# Fitting a helical minibinder to an actinomycete calcium-binding protein

A leucine near the target's C-terminus stood out at this site, with a tyrosine, an isoleucine and a phenylalanine from the binder gathered around it. The target was a calcium-binding protein from Actinomycetes, possibly a single domain of it, and the 76-residue binder lay across its strands using helix 2, helix 3 and the loop between them.

Target sequence: MATASVTITFTVPVVAATCTTSPAVLQAQGFNVITGNDRSNILAGTAGRDAIFGLGGSDVIDGRGGDDLLCGGDGSDVLQGAAGNDDLFGENGSDALDGGTGTNSNNGGPGTDACLRPATGPGATQCNP

Starting binder: SGKEEVKAVLARARRLAAAGEGGITPTNVEIFETAFRRVAGQTEYPPEEIDNFLAHFAKIMQKLIDDQVRDAAESS

Structure prediction before any mutation:
């Protein structure tokens, strides 16, 4: 009796956390959510997974450790992923994004944006200083 | 140079924090200094690219501090 082998390809739904993902969904994904306001804010994460939203104003965001999601929002923002594998989104305005150590993704968004780690390549999108 | 521009902004932040003005705290200064140290200390990219990044970074920090000072004045 020949046993037929079946290759089952599992497609795990990747619910990518983005700057439009609701706080409730982010919390369910294990993120500690930190939200600024429409004024200039200085925001710092934890050593764990953080999702940080600057909203409006010119913000400085430090993800610290962990694999973080950083969203500058409107205005000109400084985003520092620091340690871990971080996703940085400058969004609108002129932003400065530094992913830090680890494997990071920088998306400057609309506007004039400067990026480091990475500055170019597949992990750097809309990084137009 | 962008490095010198950031240093000037940090000096301003330190003065504000020491005076208790503009809503800038010593913890805020520590965050700014740490961000500068992370960028200035890396050797992965050419010095010109780092300097351009630091110039951009300085302009943003300067605007943030100006906004904080304005907001503190409006709240008093």
């Amino acid at each position: 009796m020949a046993t037929a082998s079946v290759t089952i390809t599992f497609t795990v739904p990747v619910v990518a956390a983005t700057c439009t993902t609701s706080p409730a969904v982010l919390q369910a994904q294990g993120f500690n959510v930190i939200t600024g306001n429409d004024r200039s804010n200085i925001l710092a994460g934890t050593a764990g997974r953080d999702a940080i939203f600057g909203l409006g104003g010119s913000d400085v965001i430090d993800g610290r450790g962990g694999d973080d999601l950083l969203c500058g929002g409107d205005g000109s923002d400084v985003l520092q992923g620091a340690a871990g594998n971080d996703d940085l989104f400058g969004e609108n305005g002129s932003d400065a994004l530094d992913g830090g150590t680890g494997t990071n993704s920088n998306n400057g968004g609309p506007g004039t944006d400067a990026c480091l780690r990475p500055a170019t390549g597949p992990g750097a999108t809309q990084c137009n200083p | 140079s962008g490095k010198e521009e950031v240093k000037a902004v940090l000096a301003r932040a330190r003065r504000l924090a020491a005076a208790g003005e503009g809503g800038i705290t010593p913890t805020n200064v520590e965050i700014f200094e740490t961000a500068f140290r992370r960028v200035a200390g890396q050797t992965e990219y050419p010095p010109e690219e780092i300097d351009n990044f630091l110039a951009h970074f300085a302009k943003i920090m300067q605007k943030l501090i100006d906004d904080q000072v304005r907001d503190a004045a409006e709240s008093s």

All structures and binding outcomes here came from computation, and none was measured. Mutations always refer to the binder, and each mutant was made from, and compared with, the best design so far, called the parent.

## The two helices and their connecting loop

In E49D+I60Q, the original E49 only grazed the target's L116 and A119, while I60 on helix 3 rested on target S76, D77, V78, D95 and A96. The pair was predicted to disfavor complex formation. D49 made no lasting contact, and Q60 hydrogen-bonded to target S76 and packed against V78 and S94. A polar amide probably covered this patch less well than isoleucine, though the two mutations were not separated.

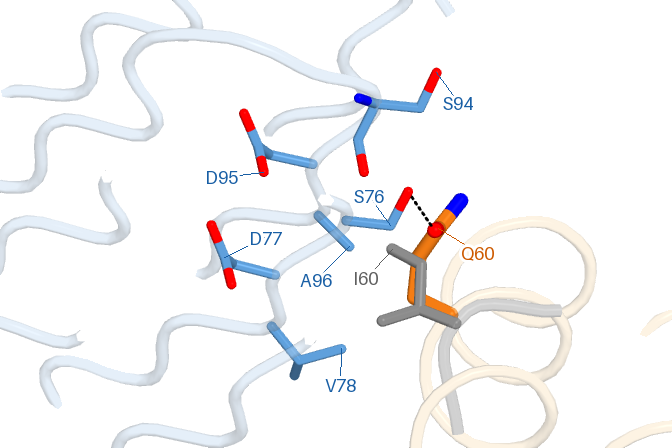
I60Q beside target S76, V78, S94 and A96, with the old side chain gray, the new one orange and target residues blue. In every panel, a dashed line is a polar contact in that particular model; the text counts only contacts that most of the models share.

R38Y+Y45E changed two residues. R38 on helix 2 had formed a salt bridge with target D62 and hydrogen bonds with Q80 and R117, and the loop's Y45 had lain against target L116, R117 and A119. Here's what the pair did in the model: it lowered affinity sharply. Y38 reached toward target A82, G100 and T101, giving up the salt bridge. E45 kept the tyrosine's partners, but binder I50 lost target L116. The missing charge pair was a plausible cause, though either mutation could have contributed.

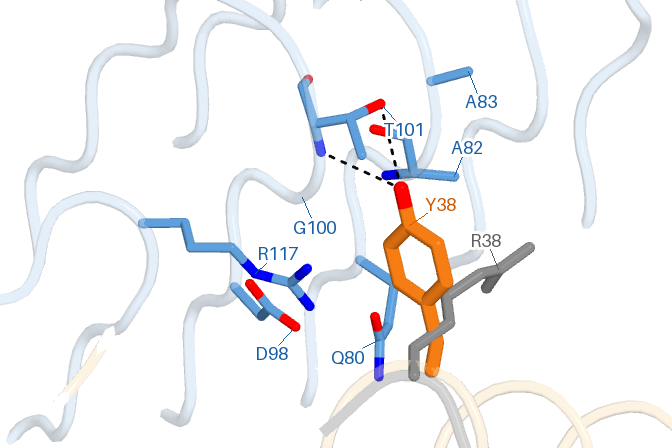
R38Y near target Q80, A82, G100, T101 and R117.

N28L replaced a helix 2 asparagine that leaned on target I42. This mutant was computed to be affinity-lowering. L28 still touched I42, but the binder's F32 no longer did, so the leucine may have displaced a useful neighbor.

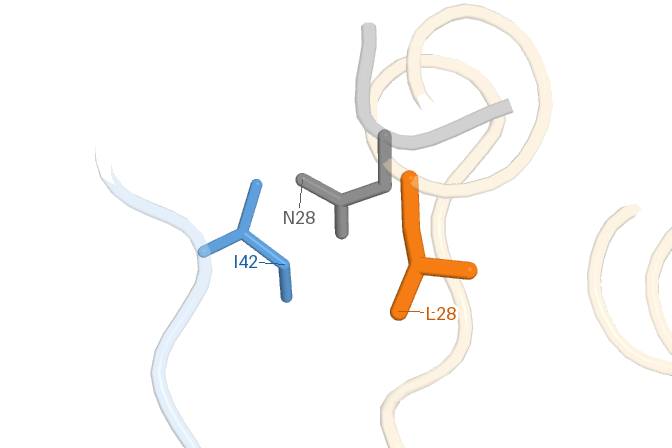
N28L next to target I42.

In V39K+H56N, V39 had only skimmed target Q80, D98, L116 and R117. H56 had sat against target S94, A96, T112 and A114, hydrogen-bonding to the backbone of D95 and T112. The predicted bond with the target was far weaker than in the parent. The mutant could not be placed reliably, so there were no trustworthy contacts to explain the drop or divide the blame.

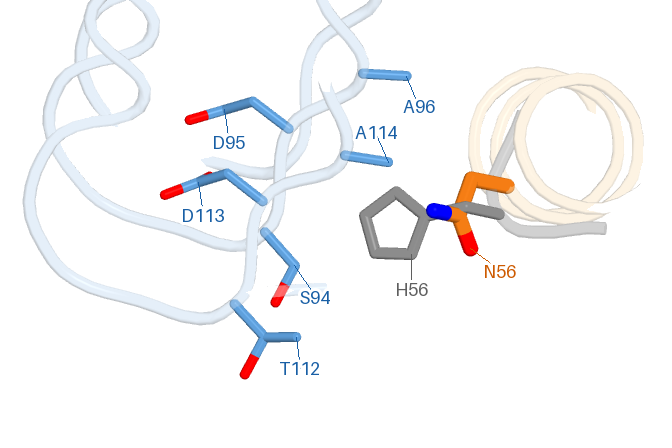
H56N with target S94, D95, A96, T112 and A114.

K63A shortened a helix 3 lysine that touched target S58. It was expected to leave binding about as it was, and the parent was retained. A63 hardly reached S58, suggesting that this contact contributed little.

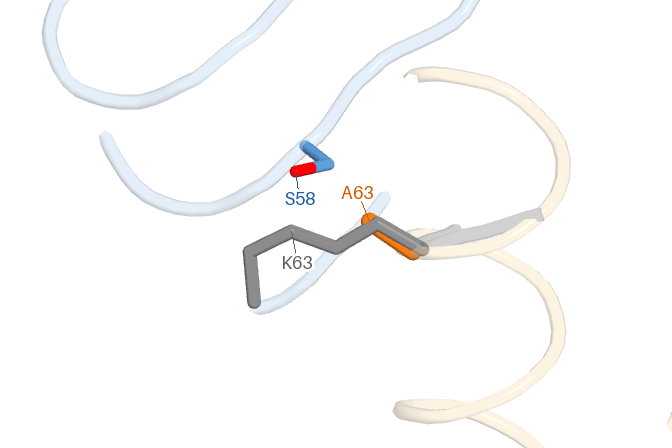
K63A next to target S58.

F53A removed a helix 3 ring that spanned target A96, L97, A114, C115 and L116. Predicted binding deteriorated versus the parent. A53 kept only L116, while binder I50 lost that same leucine and binder R38 lost its backbone hydrogen bond with target R117. A methyl group was probably too small to cover this broad, mostly nonpolar patch.

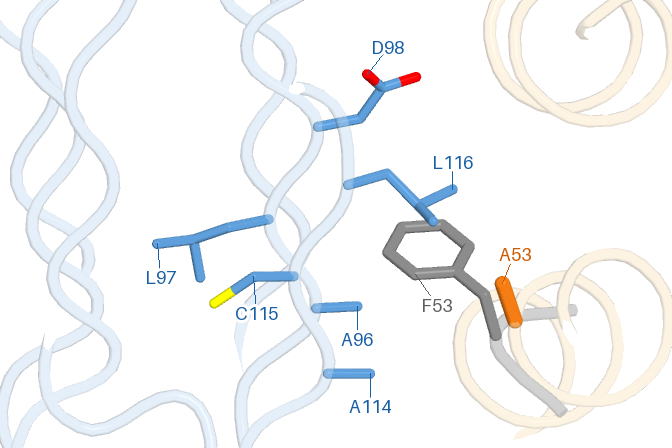
F53A over target A96, L97, A114, C115 and L116.

D67N took the charge off a helix 3 aspartate that packed against and hydrogen-bonded to target S40. By prediction, it likely disfavored complex formation. N67 kept the hydrogen bond but not the packing, and binder K63 gained a bond to target S76. A carboxylate generally accepts hydrogen bonds more strongly than an amide, which may explain the difference.

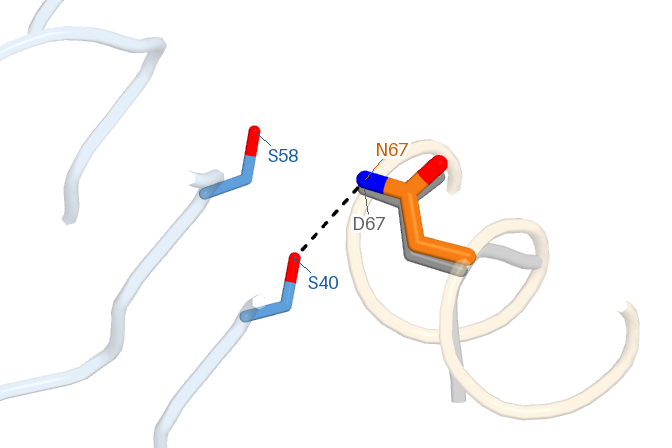
D67N beside target S40 and S58.

R38K+D67N repeated that mutation at target S40 and also replaced the arginine paired with target D62. The modelled effect was a large fall in affinity. K38 made no salt bridge and only brushed target Q80, A82 and R117, while N67 scarcely met S40. Since D67N alone had cost less, R38K appeared to add to the damage. Lysine kept the charge but presumably lacked arginine's reach and hydrogen-bonding geometry.

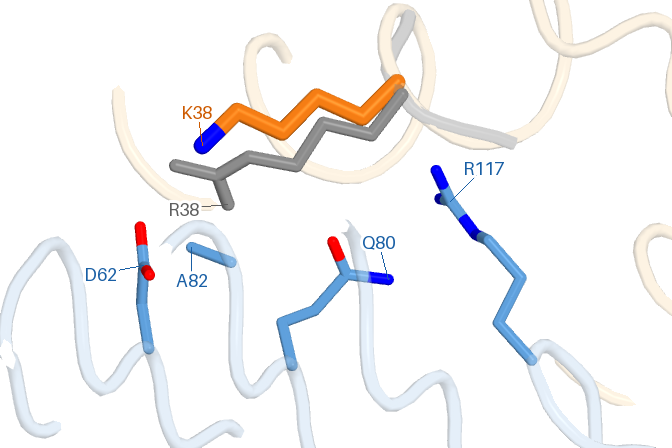
R38K near target D62, Q80, A82 and R117.

## The nonpolar face across the strands

F32D+F53I replaced two rings, F32 on target I42 and V60, and F53 on the patch around target A96 and L116. The prediction classed it as strongly affinity-lowering. No dependable bound arrangement emerged, so any reason rested on chemistry alone: an acid would have faced nonpolar residues just as the cover over the other patch shrank.

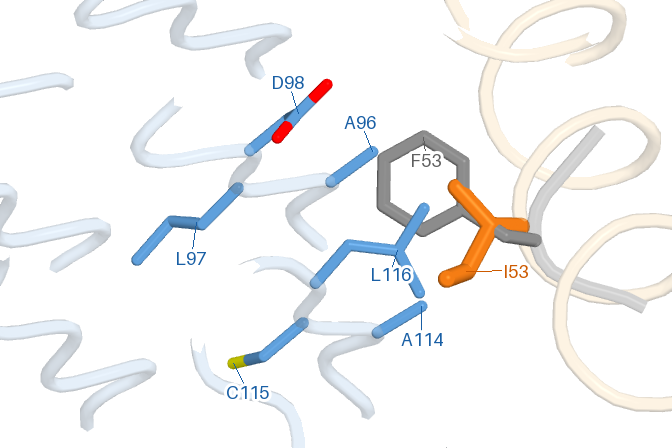
F53I, laid onto the parent's pose, with target A96, L97, A114, C115 and L116.

F57M exchanged a helix 3 phenylalanine that rested on target V78. In this mutant, the modelled bond with the target was far stronger, and it became the new parent. M57 still touched V78, binder M61 now reached target V60 and V78, and binder F53 added target D98, although binder I60 lost target A96. Flexible methionine may have fitted the space more comfortably, but its own unchanged partner did not explain so large a gain.

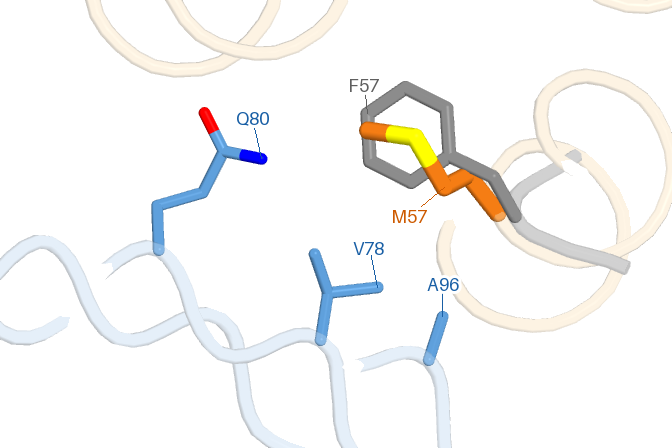
F57M beside target V78, Q80 and A96.

F53V+M57L, made on that parent, altered both the ring over the target's L116 patch and the methionine on target V78. It was expected to weaken binding greatly. V53 reached only L116, and although L57 still met V78, binder M61 lost target V60 and V78. Valine probably left the patch uncovered as alanine had, and the branched leucine may have added to the cost.

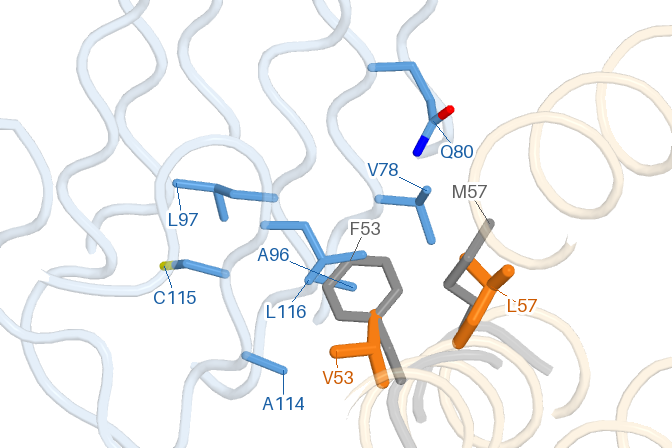
F53V+M57L with target V78, A96, A114 and L116.

A35V enlarged a helix 2 alanine that touched target Q80. Predicted binding held about steady, and the mutation was not carried forward. V35 added target D62 and binder R38 packed against Q80, while binder H56 lost target S94 and binder M61 lost target V60 and V78. The gains and losses may have cancelled.

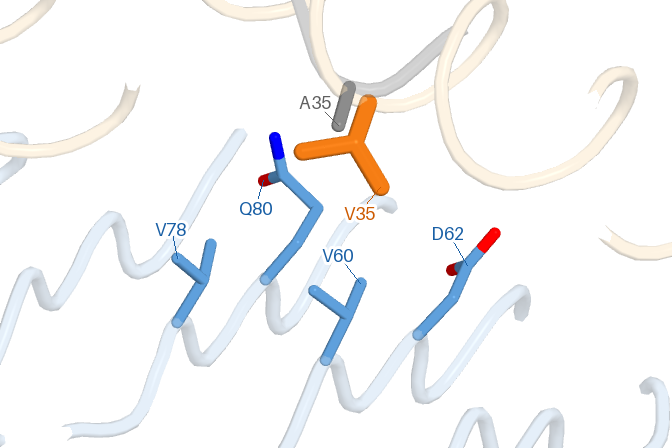
A35V near target V60, D62, V78 and Q80.

L64F put a ring on helix 3 where leucine had nestled among target S40, I42, D59 and V60. The model suggested that it disfavored complex formation. F64 lay on target S40, N41 and I42, leaving D59 and V60, and binder M61 lost its packing too. The ring was probably a poor shape for the leucine's space.

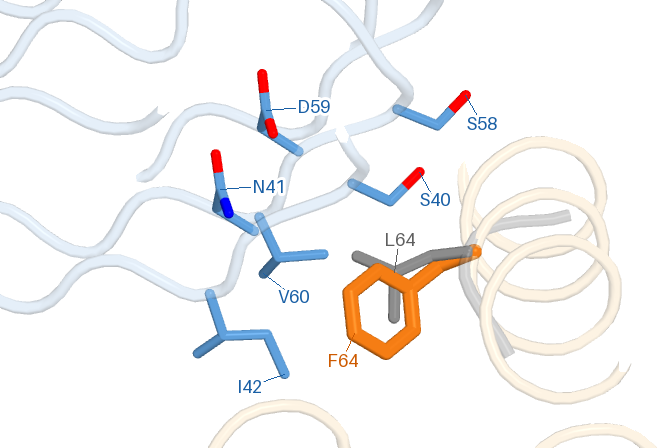
L64F among target S40, N41, I42, D59 and V60.

F32I+I60W shrank the residue on target I42 and V60 and enlarged the one on target S76, D77, V78 and D95. Here's what that did: it lowered predicted affinity. I32 only grazed I42. W60 hydrogen-bonded to the backbone of target S94, but binder H56 lost target S94, D95 and A96. Thinner packing at position 32 and crowding of the histidine were both plausible causes.

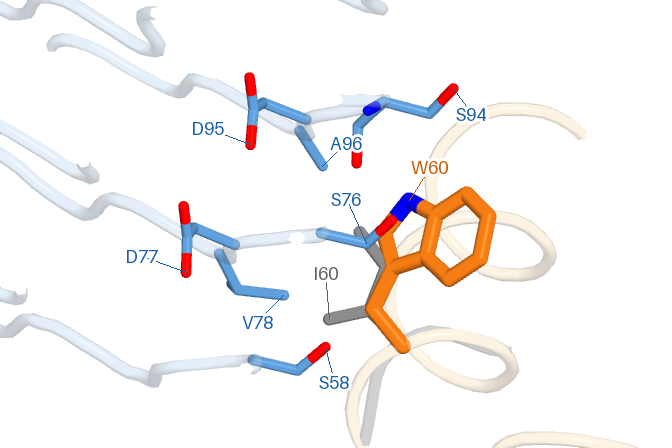
I60W over target S76, V78, S94, D95 and A96.

## The helix 2 side and the patch beside the loop

I31L+I50E replaced two isoleucines, I31 on target I42 and I50 on target L116. The mutant came out as affinity-lowering in the prediction. L31 kept I42, whereas E50 had no stable partner and binder Y45 lost its hydrogen bond to the backbone of target A119. A charge beside the target's leucine looked the likelier culprit, but it was not tested alone.

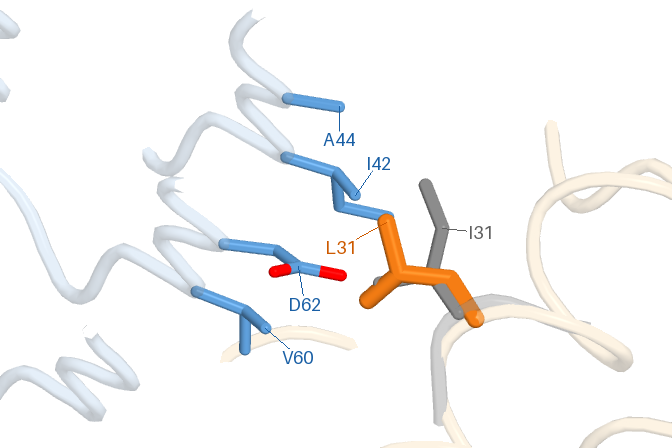
I31L near target I42, A44, V60 and D62.

In E44F+F53E, the loop's E44 had only brushed target R117, while F53 had covered target A96 to D98 and A114 to L116. The computed bond with the target was much weaker than in the parent. F44 found no lasting contact. E53 hydrogen-bonded to the backbone of target L97 and C115 but packed less widely, and binder H56 lost target S94, D95 and A96. The new bonds probably could not repay the cost of stripping water from a carboxylate, though E44F's share was unknown.

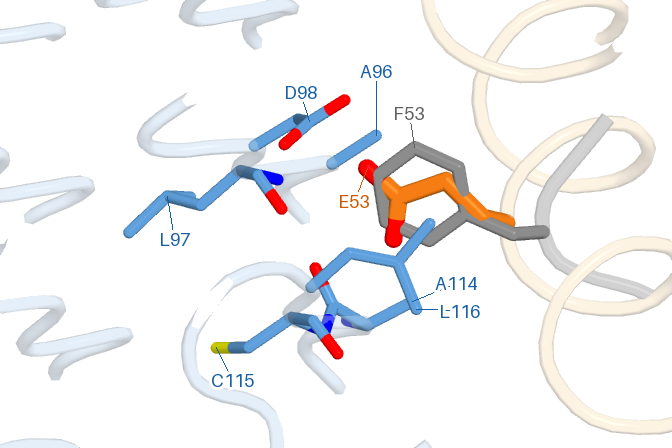
F53E over target A96, L97, A114, C115 and L116.

F32K put a lysine in place of the ring on target I42 and V60. It was expected to weaken binding. K32 hardly reached I42, binder M61 lost its packing, and binder Q68 lost its hydrogen bond to the backbone of target S40. The target's isoleucine and valine apparently needed a nonpolar partner.

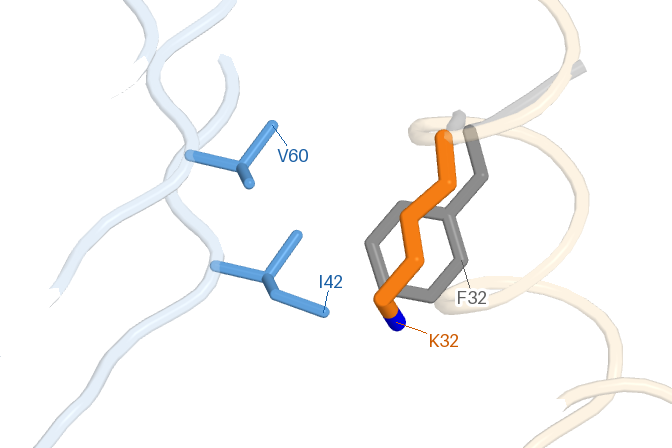
F32K beside target I42 and V60.

F32L+A35I changed the same ring on target I42 and V60, together with the alanine on target Q80. Predicted binding improved over the parent, and both mutations were kept. L32 held both of the ring's partners, I35 packed against target D62 and Q80, and binder R38 and Q42 gained packing on target Q80 and R117, respectively. Helix 2 may have sat more snugly, but A35V had made similar contacts without a gain, and neither mutation was isolated. Binder M61 lost its packing here too, so that contact seemed dispensable.

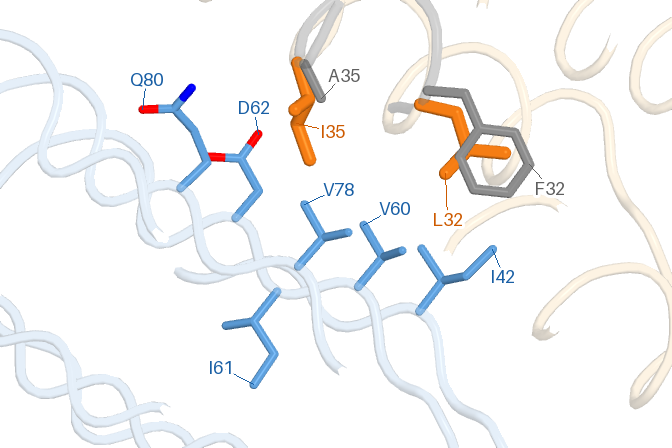
F32L+A35I with target I42, V60, D62 and Q80.

## The whole interface

The best design overall was F32L+A35I+F57M. It was predicted to bind far better than the start, and its interface was modelled with confidence.

Final binder: SGKEEVKAVLARARRLAAAGEGGITPTNVEILETIFRRVAGQTEYPPEEIDNFLAHMAKIMQKLIDDQVRDAAESS

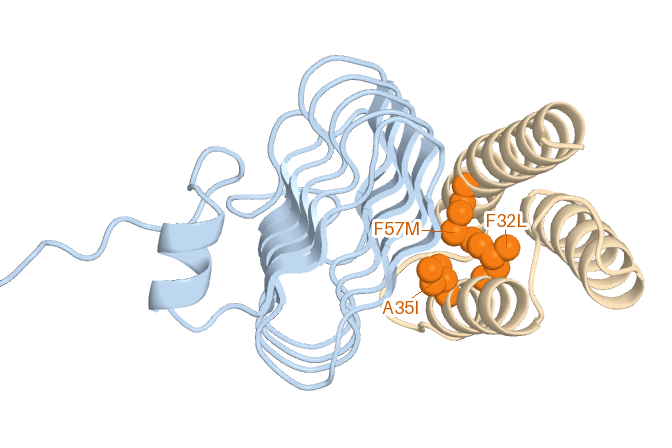
The final complex, with the target pale blue, the binder pale orange and the side chains of F32L, A35I and F57M as orange spheres.

The predictions favored a nonpolar binder face with closely fitted shapes. On helix 3, that meant an aromatic F53 over the target's A96 and L116 patch, a flexible M57 on target V78, and aliphatic I60 and L64 farther along. On helix 2, it meant L32 on target I42 and V60, combined with I35 against target D62 and Q80. Binder Y45 and I50 flanked target L116, although each was changed only alongside another mutation.

Around that face, the predictions favored specific polar partners: arginine at binder position 38 for target D62, aspartate at 67 for target S40 and, less certainly, histidine at 56 for the backbone of target D95. Binder K63 tolerated trimming. The predictions went against small side chains at 53, an aromatic ring at 64, leucine at 28 and lysine at 32, and against paired mutants carrying acids on the nonpolar patches or glutamine or tryptophan at 60. Mutants that gained a hydrogen bond while giving up fitted packing were repeatedly predicted to bind less well.